We start with an 88-residue minibinder that lays its first and third helices against a helical face of the target, a RiboL-PSP-HEPN domain-containing protein from Pseudomonadota.

Here is the target: MPVLQTAKDHFDTDLARARALMNNSAAVPVCEHDILRSALMFAVGACDAYFADAYADLISRALRAKELEPAIAFPDRLNNLRMPVTAILRTTNIPGWRWRMAARELVEKENVLSFYQIKSLFNQFFPPKRGLLSRDRVLAWITDPQAKHRHFGLSASQLAAVPAANLEAAKQKALEHFETKLSTVFQRRHDCIHCCDRPKSAIQTINLSAVQKKIEDVEFLVNRCHAELRTQFGAYLTGLGFSGATRNQVMV

And here is the starting design: DDDDRDREREIDRLFRRFTEFLAQYKEKNGKDAKSIDKKFDDNDDIIVDAFLYMRHNGPDDLDKLLEFLKKEYGVDFDVDDDLRRRFR

Folding the sequences together gives this model.
């Protein structure tokens, strides 16, 4: 299975489940708004599951690469992974399964429902200061064919039209817009789960259009991160010194 | 990193402050708040721009924030002194 493909396939399936809930919410009028809240919770849950599965996949492939070339030094982050003894002592002989199960135990203890946590898990695979969700990577997404004005508060053509004197401020605003939009989606799901969507004194309103946009925002985030992670993992293994034969074997 | 964590905490804090104002406004004004409710539901850039305004200009002047939202999005709040006091 190609790098991250199973995680992506599960995400796409889970997001389709969220859309089915949303699109059928009006069929039960007494529950319509709570079905919409459920659709949002499924979509953000799919996002969380993607990053958990992606981390487990990358860690397991790195460990398999180490098995194939034990002489290659791991960075301290990988050398100091702490795994439960029970994950290591499992009796299966299925290649790579032990590492996949051990890596899932690592992720179970992590909260991946924030930009900070996503960066914390994945920055190890990227060059310093150019990690997942770093400024320059996110800003490059403005020109992606799937990008919409509402993701960044401006379009690619609007950004291209910004005078040079104002360009840095416009880029900073676009980055903040993107981060804020996704953080509010994560926070809304948090409210649904932890306080029945009543964060203080009143139940927050919800409608189909708002949920549809939040699902699209989650989809955009995961699709962009998926592409970045797939591209970067091979370079990560190359930078550690693994041979082309080893890299090819663990990435298919 | 610490800057990313601090940015997320600031967003969460401002998110809570403004969304609580929205909830209180809707509770106090009932059906009269439906047009504002619909504008926020139809265009989620409004709430993002409200947060960015508060982040860049400070969160303490509700009247300036609401004037910004009226100018940029046509969102017209009718706020009494009680709601202003609660916003802080």

All structures and binding outcomes here are computed predictions about the interface, untested by experiment.

Every residue we meet numbered above 100 is the target's, and the rest are the binder's. On helix 1, E8 hydrogen-bonds to S114 and the backbone of F115 and Y116, while I11 and F15 rest against T180, T184 and Q187. Helix 2 meets a target loop at T205 and N207. Helix 3 sets V48, F51 and L52 against the stretch from E176 to T184, flanked by salt bridges to K181 and E176.

## Candidate 1

We begin with K26R/F68Y/V75I. K26, on helix 1, hydrogen-bonds to T205; F68 in helix 4 and V75 in a loop make no lasting target contact. Predicted binding is essentially unchanged, so the starting design remains the current lead. R26 only grazes T205, the other two stay off the interface, and the loss of the E8–S114 and F51–T184 contacts appears tolerated.

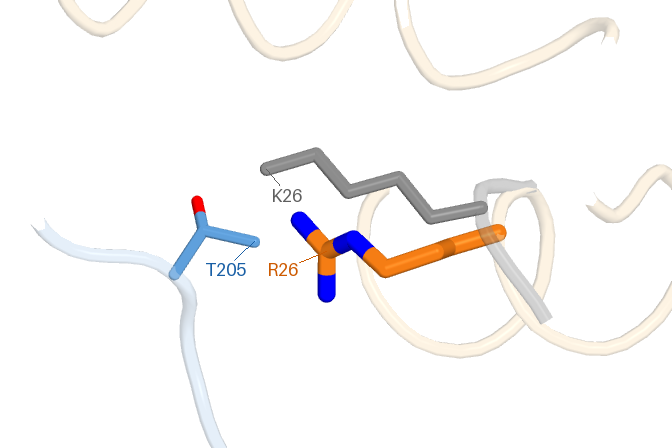
K26R is shown near T205, with the old side chain gray, the new one orange and target residues blue. Here and below, any dashes link polar atoms that lie close in one sampled model; a bond that most other predictions lack is treated as absent in the text.

## Candidate 2

D12N removes a charge from helix 1, where D12 just brushes Q187. This leaves predicted binding about the same. N12 brushes S183 and Q187, probably too lightly to matter.

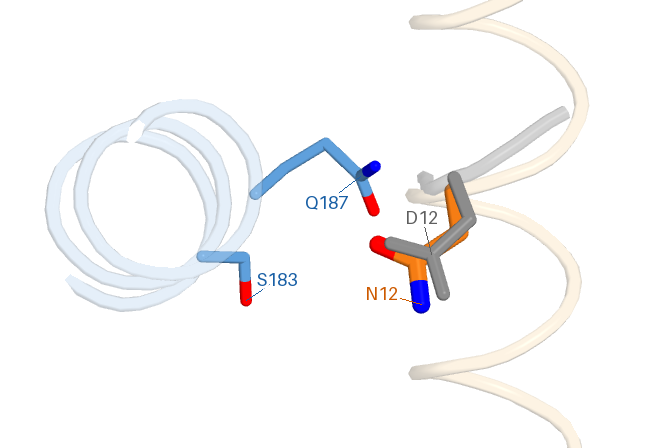
D12N is shown beside target residues S183 and Q187.

## Candidate 3

R55E reverses a helix 3 charge that pairs with E176. The change is predicted to impair binding. No reliable bound arrangement emerges, but facing one glutamate with another plausibly turns attraction into repulsion.

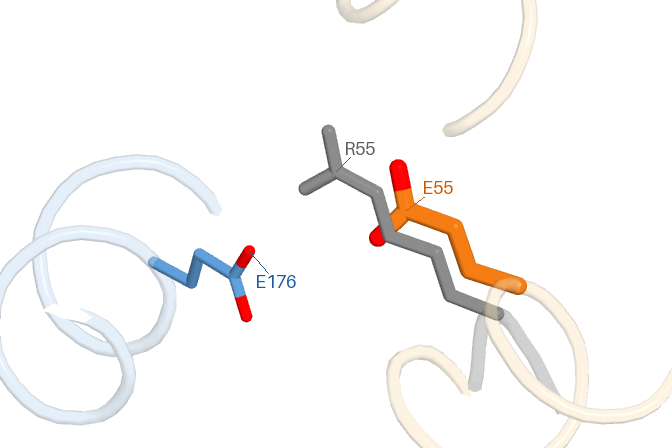
R55E is shown with the target's E176.

## Candidate 4

Next comes F15R/R16E/V48I. F15 lies against T184 and Q187, R16 forms a salt bridge with D191, and V48 sits on H177, T180 and K181. Predicted binding is reduced, and the binder cannot be placed with confidence. An acid facing D191 is one suspect, though any of the three could contribute.

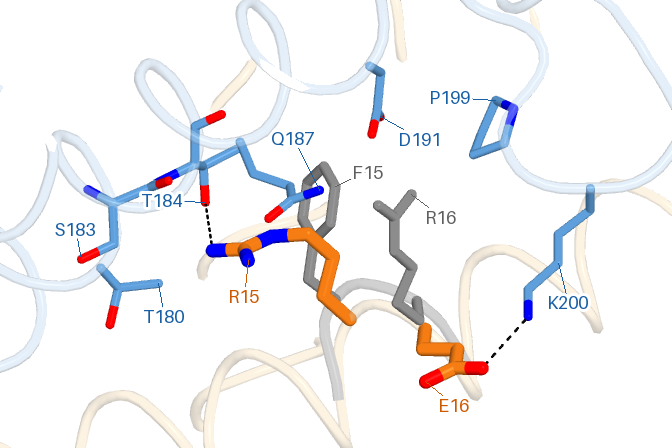
F15R and R16E appear with target residues including T184, Q187 and D191.

## Candidate 5

Now K26R comes alone, replacing the lysine that hydrogen-bonds to T205. Predicted binding holds steady. Arginine keeps the charge but hardly reaches T205, suggesting that this hydrogen bond is dispensable.

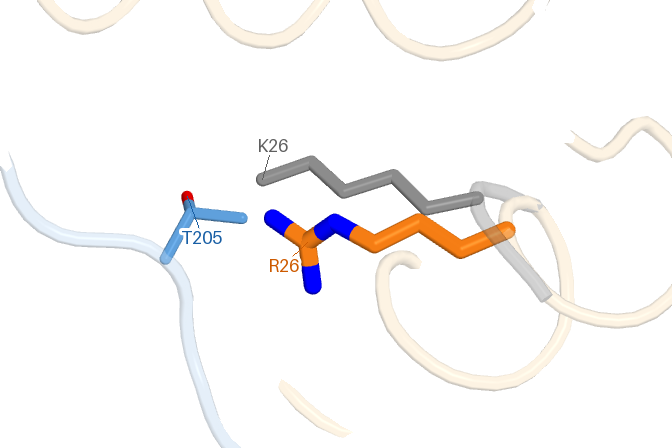
K26R is shown beside the target's T205.

## Candidate 6

D12N/Q24D/K26R alters three helix 1 positions. D12 and Q24 only skim Q187 and S201, respectively, and K26 bonds to T205. Predicted binding is greatly improved, and this becomes the current lead.

D24 lies against K200 and forms a salt bridge with it, while N12 and R26 touch the target only lightly. D41 switches its hydrogen bond from N207 to T205, and D44 settles against K181. The new charge pair is an appealing explanation, since the other two changes are neutral alone, but Q24D is not isolated and the credit belongs to the combination.

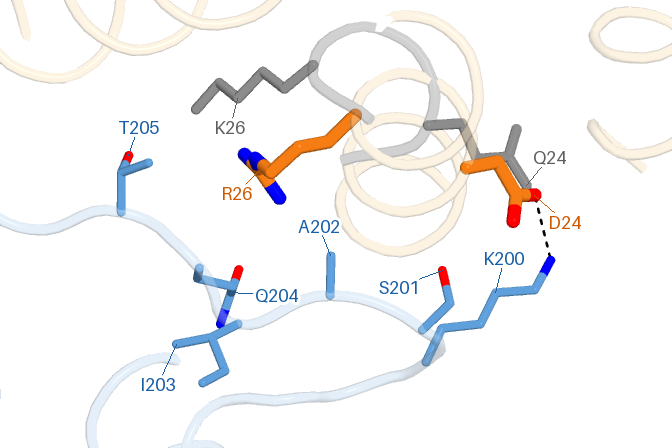
Q24D and K26R are shown along the target loop from K200 to T205.

## Candidate 7

R16D puts an acid in place of helix 1's partner for D191. Predicted binding is reduced. D16 finds no stable contact, and E20 comes away from K200. Losing the salt bridge, perhaps with added repulsion from D191, is the likely cost.

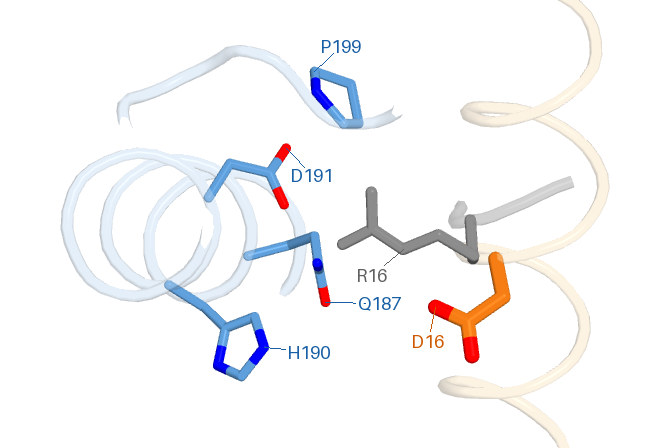
R16D appears with target residues Q187, H190, D191 and P199.

## Candidate 8

Consider D4N/N12K/F15D, all on helix 1. D4 pairs with K119, N12 grazes Q187, and F15 covers T184 and Q187. Predicted binding is about unchanged, so the current lead stays. N4 and D15 lose their contacts, and K12 remains peripheral. D42 gains a hydrogen bond to N207 and R7 no longer sits near the like-charged K119, which may compensate.

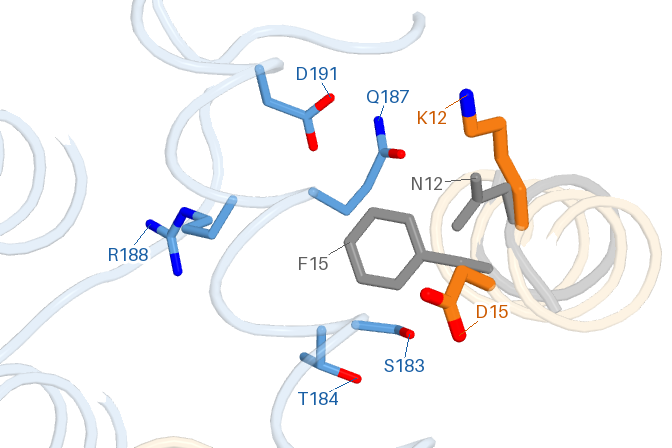
F15D and N12K appear with target residues including T184, Q187 and R188.

## Candidate 9

R26Y places an aromatic ring where arginine lightly touches A202, Q204 and T205. It is predicted to impair binding severely. Y26 rests on T205, and D41's hydrogen bond moves from T205 back to N207. The ring may disturb a fit that flexible lysine or arginine allows, though the contacts hardly explain so large a drop.

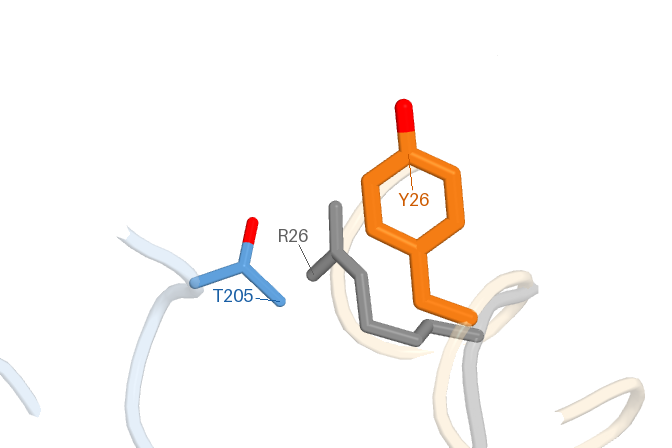
R26Y is shown at the target's T205, with the old binder overlaid on the new pose.

## Candidate 10

In R26Y/D37E/Y53F, the old R26 skims the target loop, helix 2's D37 leans on T205, and helix 3's Y53 has no steady partner. Predicted binding is reduced. E37 adds a hydrogen bond to T205 and R55 regains its bridge to E176, while Y26 and F53 make no lasting contact. Given its effect alone, the tyrosine is the probable liability.

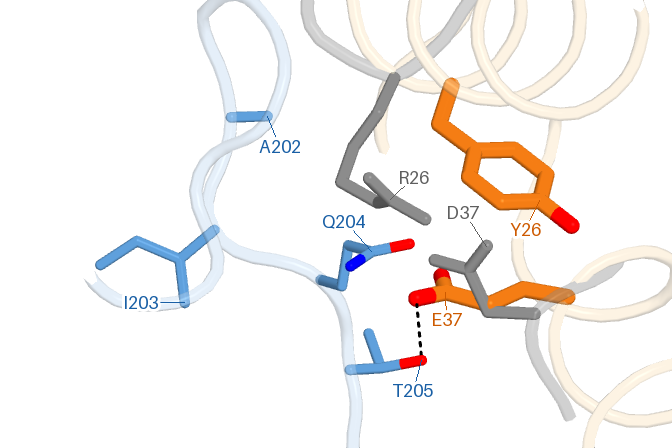
D37E and R26Y are shown with target residues A202 through T205.

## Candidate 11

N12Q/D24Q/H56R changes a residue that brushes Q187, the acid paired with K200, and a helix 3 histidine bonded to E176. Together they are predicted to impair binding. Q12 stays marginal and R56 forms a salt bridge with E176, but Q24 lets go of K200, and helix 2 loses contacts with T205. This fits a useful role for D24 without proving it.

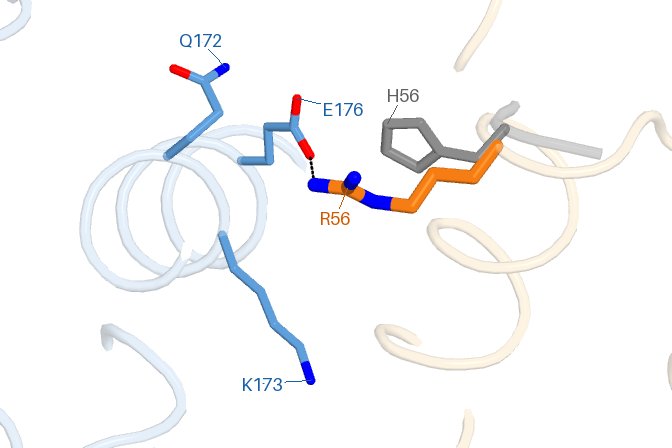
H56R appears beside target residues Q172, K173 and E176.

## Candidate 12

Now take R16D/R26Y/R55K. R16 pairs with D191, R26 skims the loop, and R55 only just reaches E176 in the current lead. Predicted binding is sharply reduced, with no dependable bound structure to inspect. R16D and R26Y each hurt alone and probably do so here; the part played by R55K is unknown.

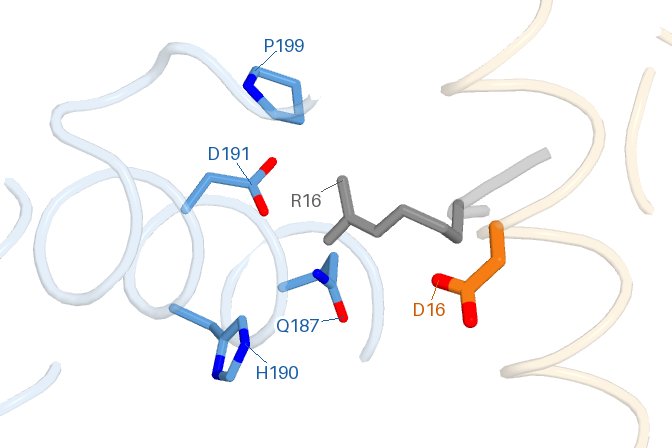
R16D is shown among target residues Q187, H190, D191 and P199.

## Candidate 13

D44N neutralizes a helix 3 aspartate that forms salt bridges with R150 and K181 but also lies near the acidic D217. Predicted binding is greatly reduced. N44 rests against K213 with both bridges gone, and D24 sits less snugly on K200. Attraction to the basic pair apparently outweighs any repulsion from D217.

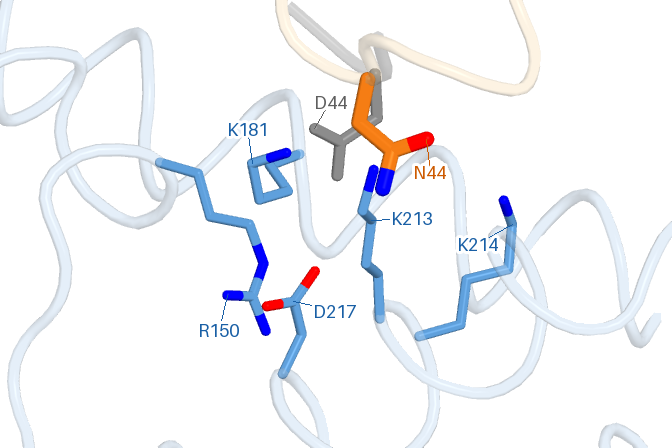
D44N appears with target residues R150, K181, K213, K214 and D217.

## Candidate 14

Next is D4Q/N43W/D45W. D4 pairs with K119, loop residue N43 grazes K213, and helix 3's D45 hydrogen-bonds to H177 and pairs with K181. The set is predicted to impair binding.

Q4 hydrogen-bonds to K119 and E179, W43 still only grazes K213, and W45 lies against H149, R150 and H177. The added bulk may not repay the lost salt bridges, but we cannot separate the three effects.

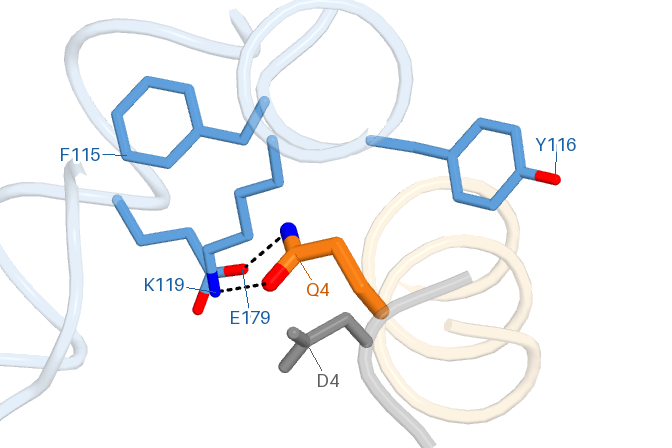
D4Q is shown with target residues F115, Y116, K119 and E179.

## Candidate 15

R5P puts proline early in helix 1, where arginine leans on Y116. Predicted binding is reduced. P5 still touches Y116, but neighboring D4 loses its hold on K119. Proline's constrained backbone may reshape the start of the helix.

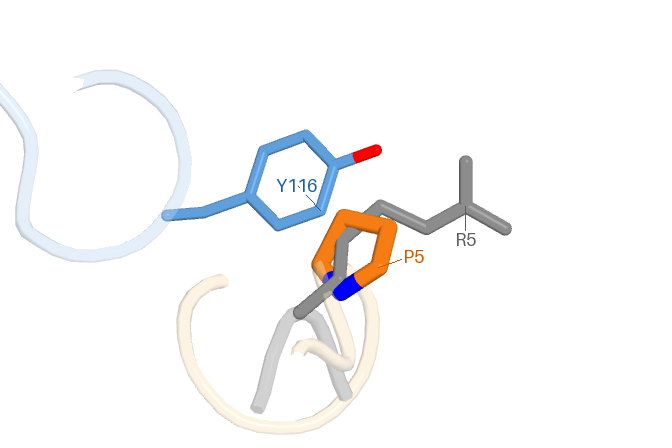
R5P is shown beside the target's Y116.

## Candidate 16

F15I trades the ring over T184 and Q187 for a smaller, branched side chain. Predicted binding is improved, and the change joins the current lead. I15 keeps both contacts and adds S183, while farther along A23 and D24 hydrogen-bond to S201 and E27 rests against it. A compact hydrophobic residue may let helix 1 seat better against the loop.

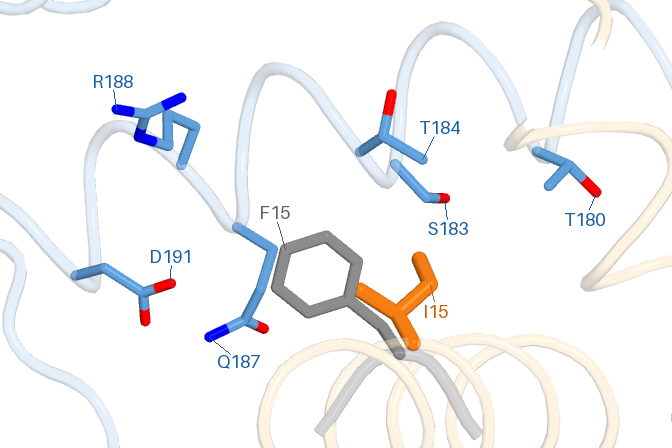
F15I appears with target residues including S183, T184 and Q187.

## Candidate 17

F51V shrinks a helix 3 residue that lies on T180 and T184. It is predicted to improve binding substantially, and we carry it forward. V51 keeps only T180, yet A23 now rests on A202, D24's backbone hydrogen-bonds to S201, and R26 bonds to the backbone of I203. Removing bulk here seems to allow a closer fit at the loop.

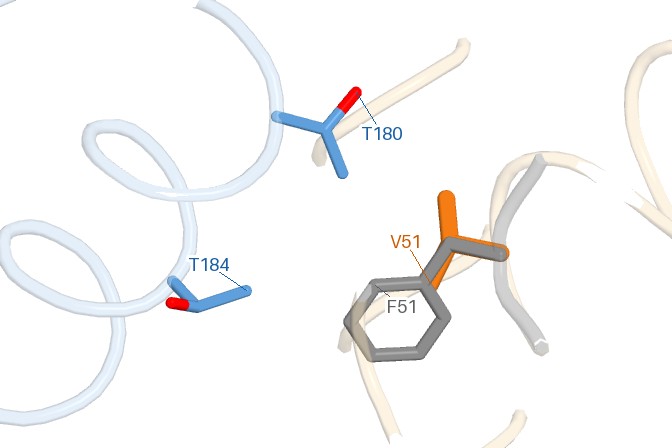
F51V is shown with target residues T180 and T184.

## Candidate 18

D24A/R26Y/E27R alters the far end of helix 1. D24 holds K200 and S201, R26 engages A202, I203 and T205, and E27 leans on S201. Predicted binding is greatly reduced. R27 hydrogen-bonds to the backbone of S201 and touches A202, but A24 and Y26 scarcely reach the target. The new contacts probably cannot replace the lost grip on the loop.

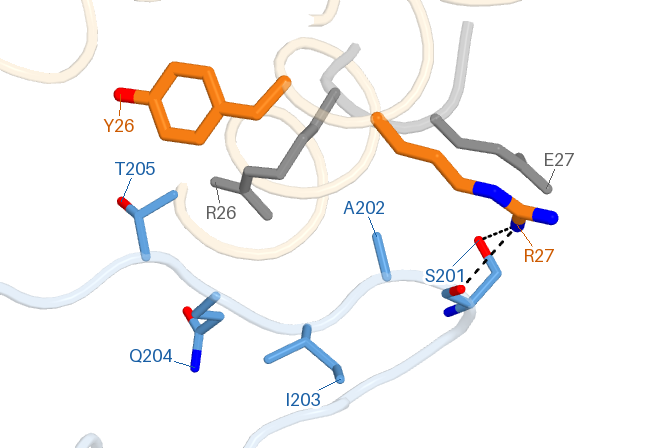
R26Y and E27R are shown along target residues S201 through T205.

## What the predictions favor

The best design is candidate 17, which carries D12N/F15I/Q24D/K26R/F51V and has a confidently modelled interface. Its predicted binding is greatly improved over the start.

Here is its sequence: DDDDRDREREINRLIRRFTEFLADYREKNGKDAKSIDKKFDDNDDIIVDAVLYMRHNGPDDLDKLLEFLKKEYGVDFDVDDDLRRRFR

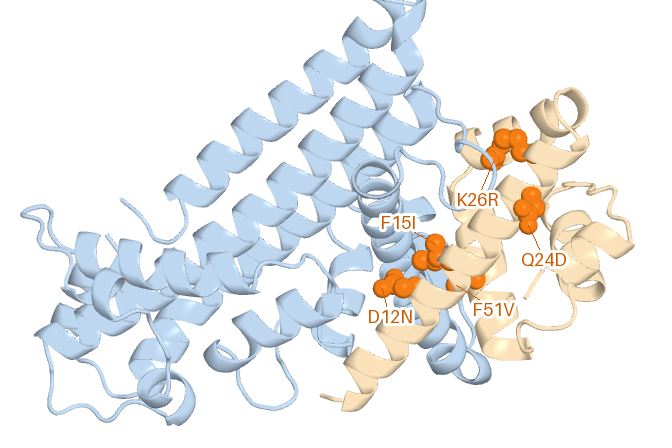
The whole final complex shows the target in pale blue and the binder in pale orange, with side chains that differ from the start as orange spheres.

Over the target's T180 and T184, the predictions favor compact hydrophobic side chains: isoleucine at 15 and valine at 51 each do better than phenylalanine. Position 15 has some latitude, since aspartate is tolerated in one combination. I11 and V48 complete this patch, and E8 holds S114 through Y116, though none of these three is varied alone.

Around that center, they favor complementary charges: an acid at 44 for R150 and K181 and, on evidence from combined changes, acids at 24 for K200 and at 45 for K181. Arginine suits 55, opposite E176, and does better than aspartate at 16, although its bridge to D191 is absent from the final model. At 26, a long, flexible arginine can reach the backbone of the target loop.

The things to avoid are acids at 16 or 55, neutralizing 44, tyrosine at 26 and proline at 5. In these predictions, the target prefers a binder with modest bulk in the middle, matched charges around it, and a close fit along the loop from K200 to N207.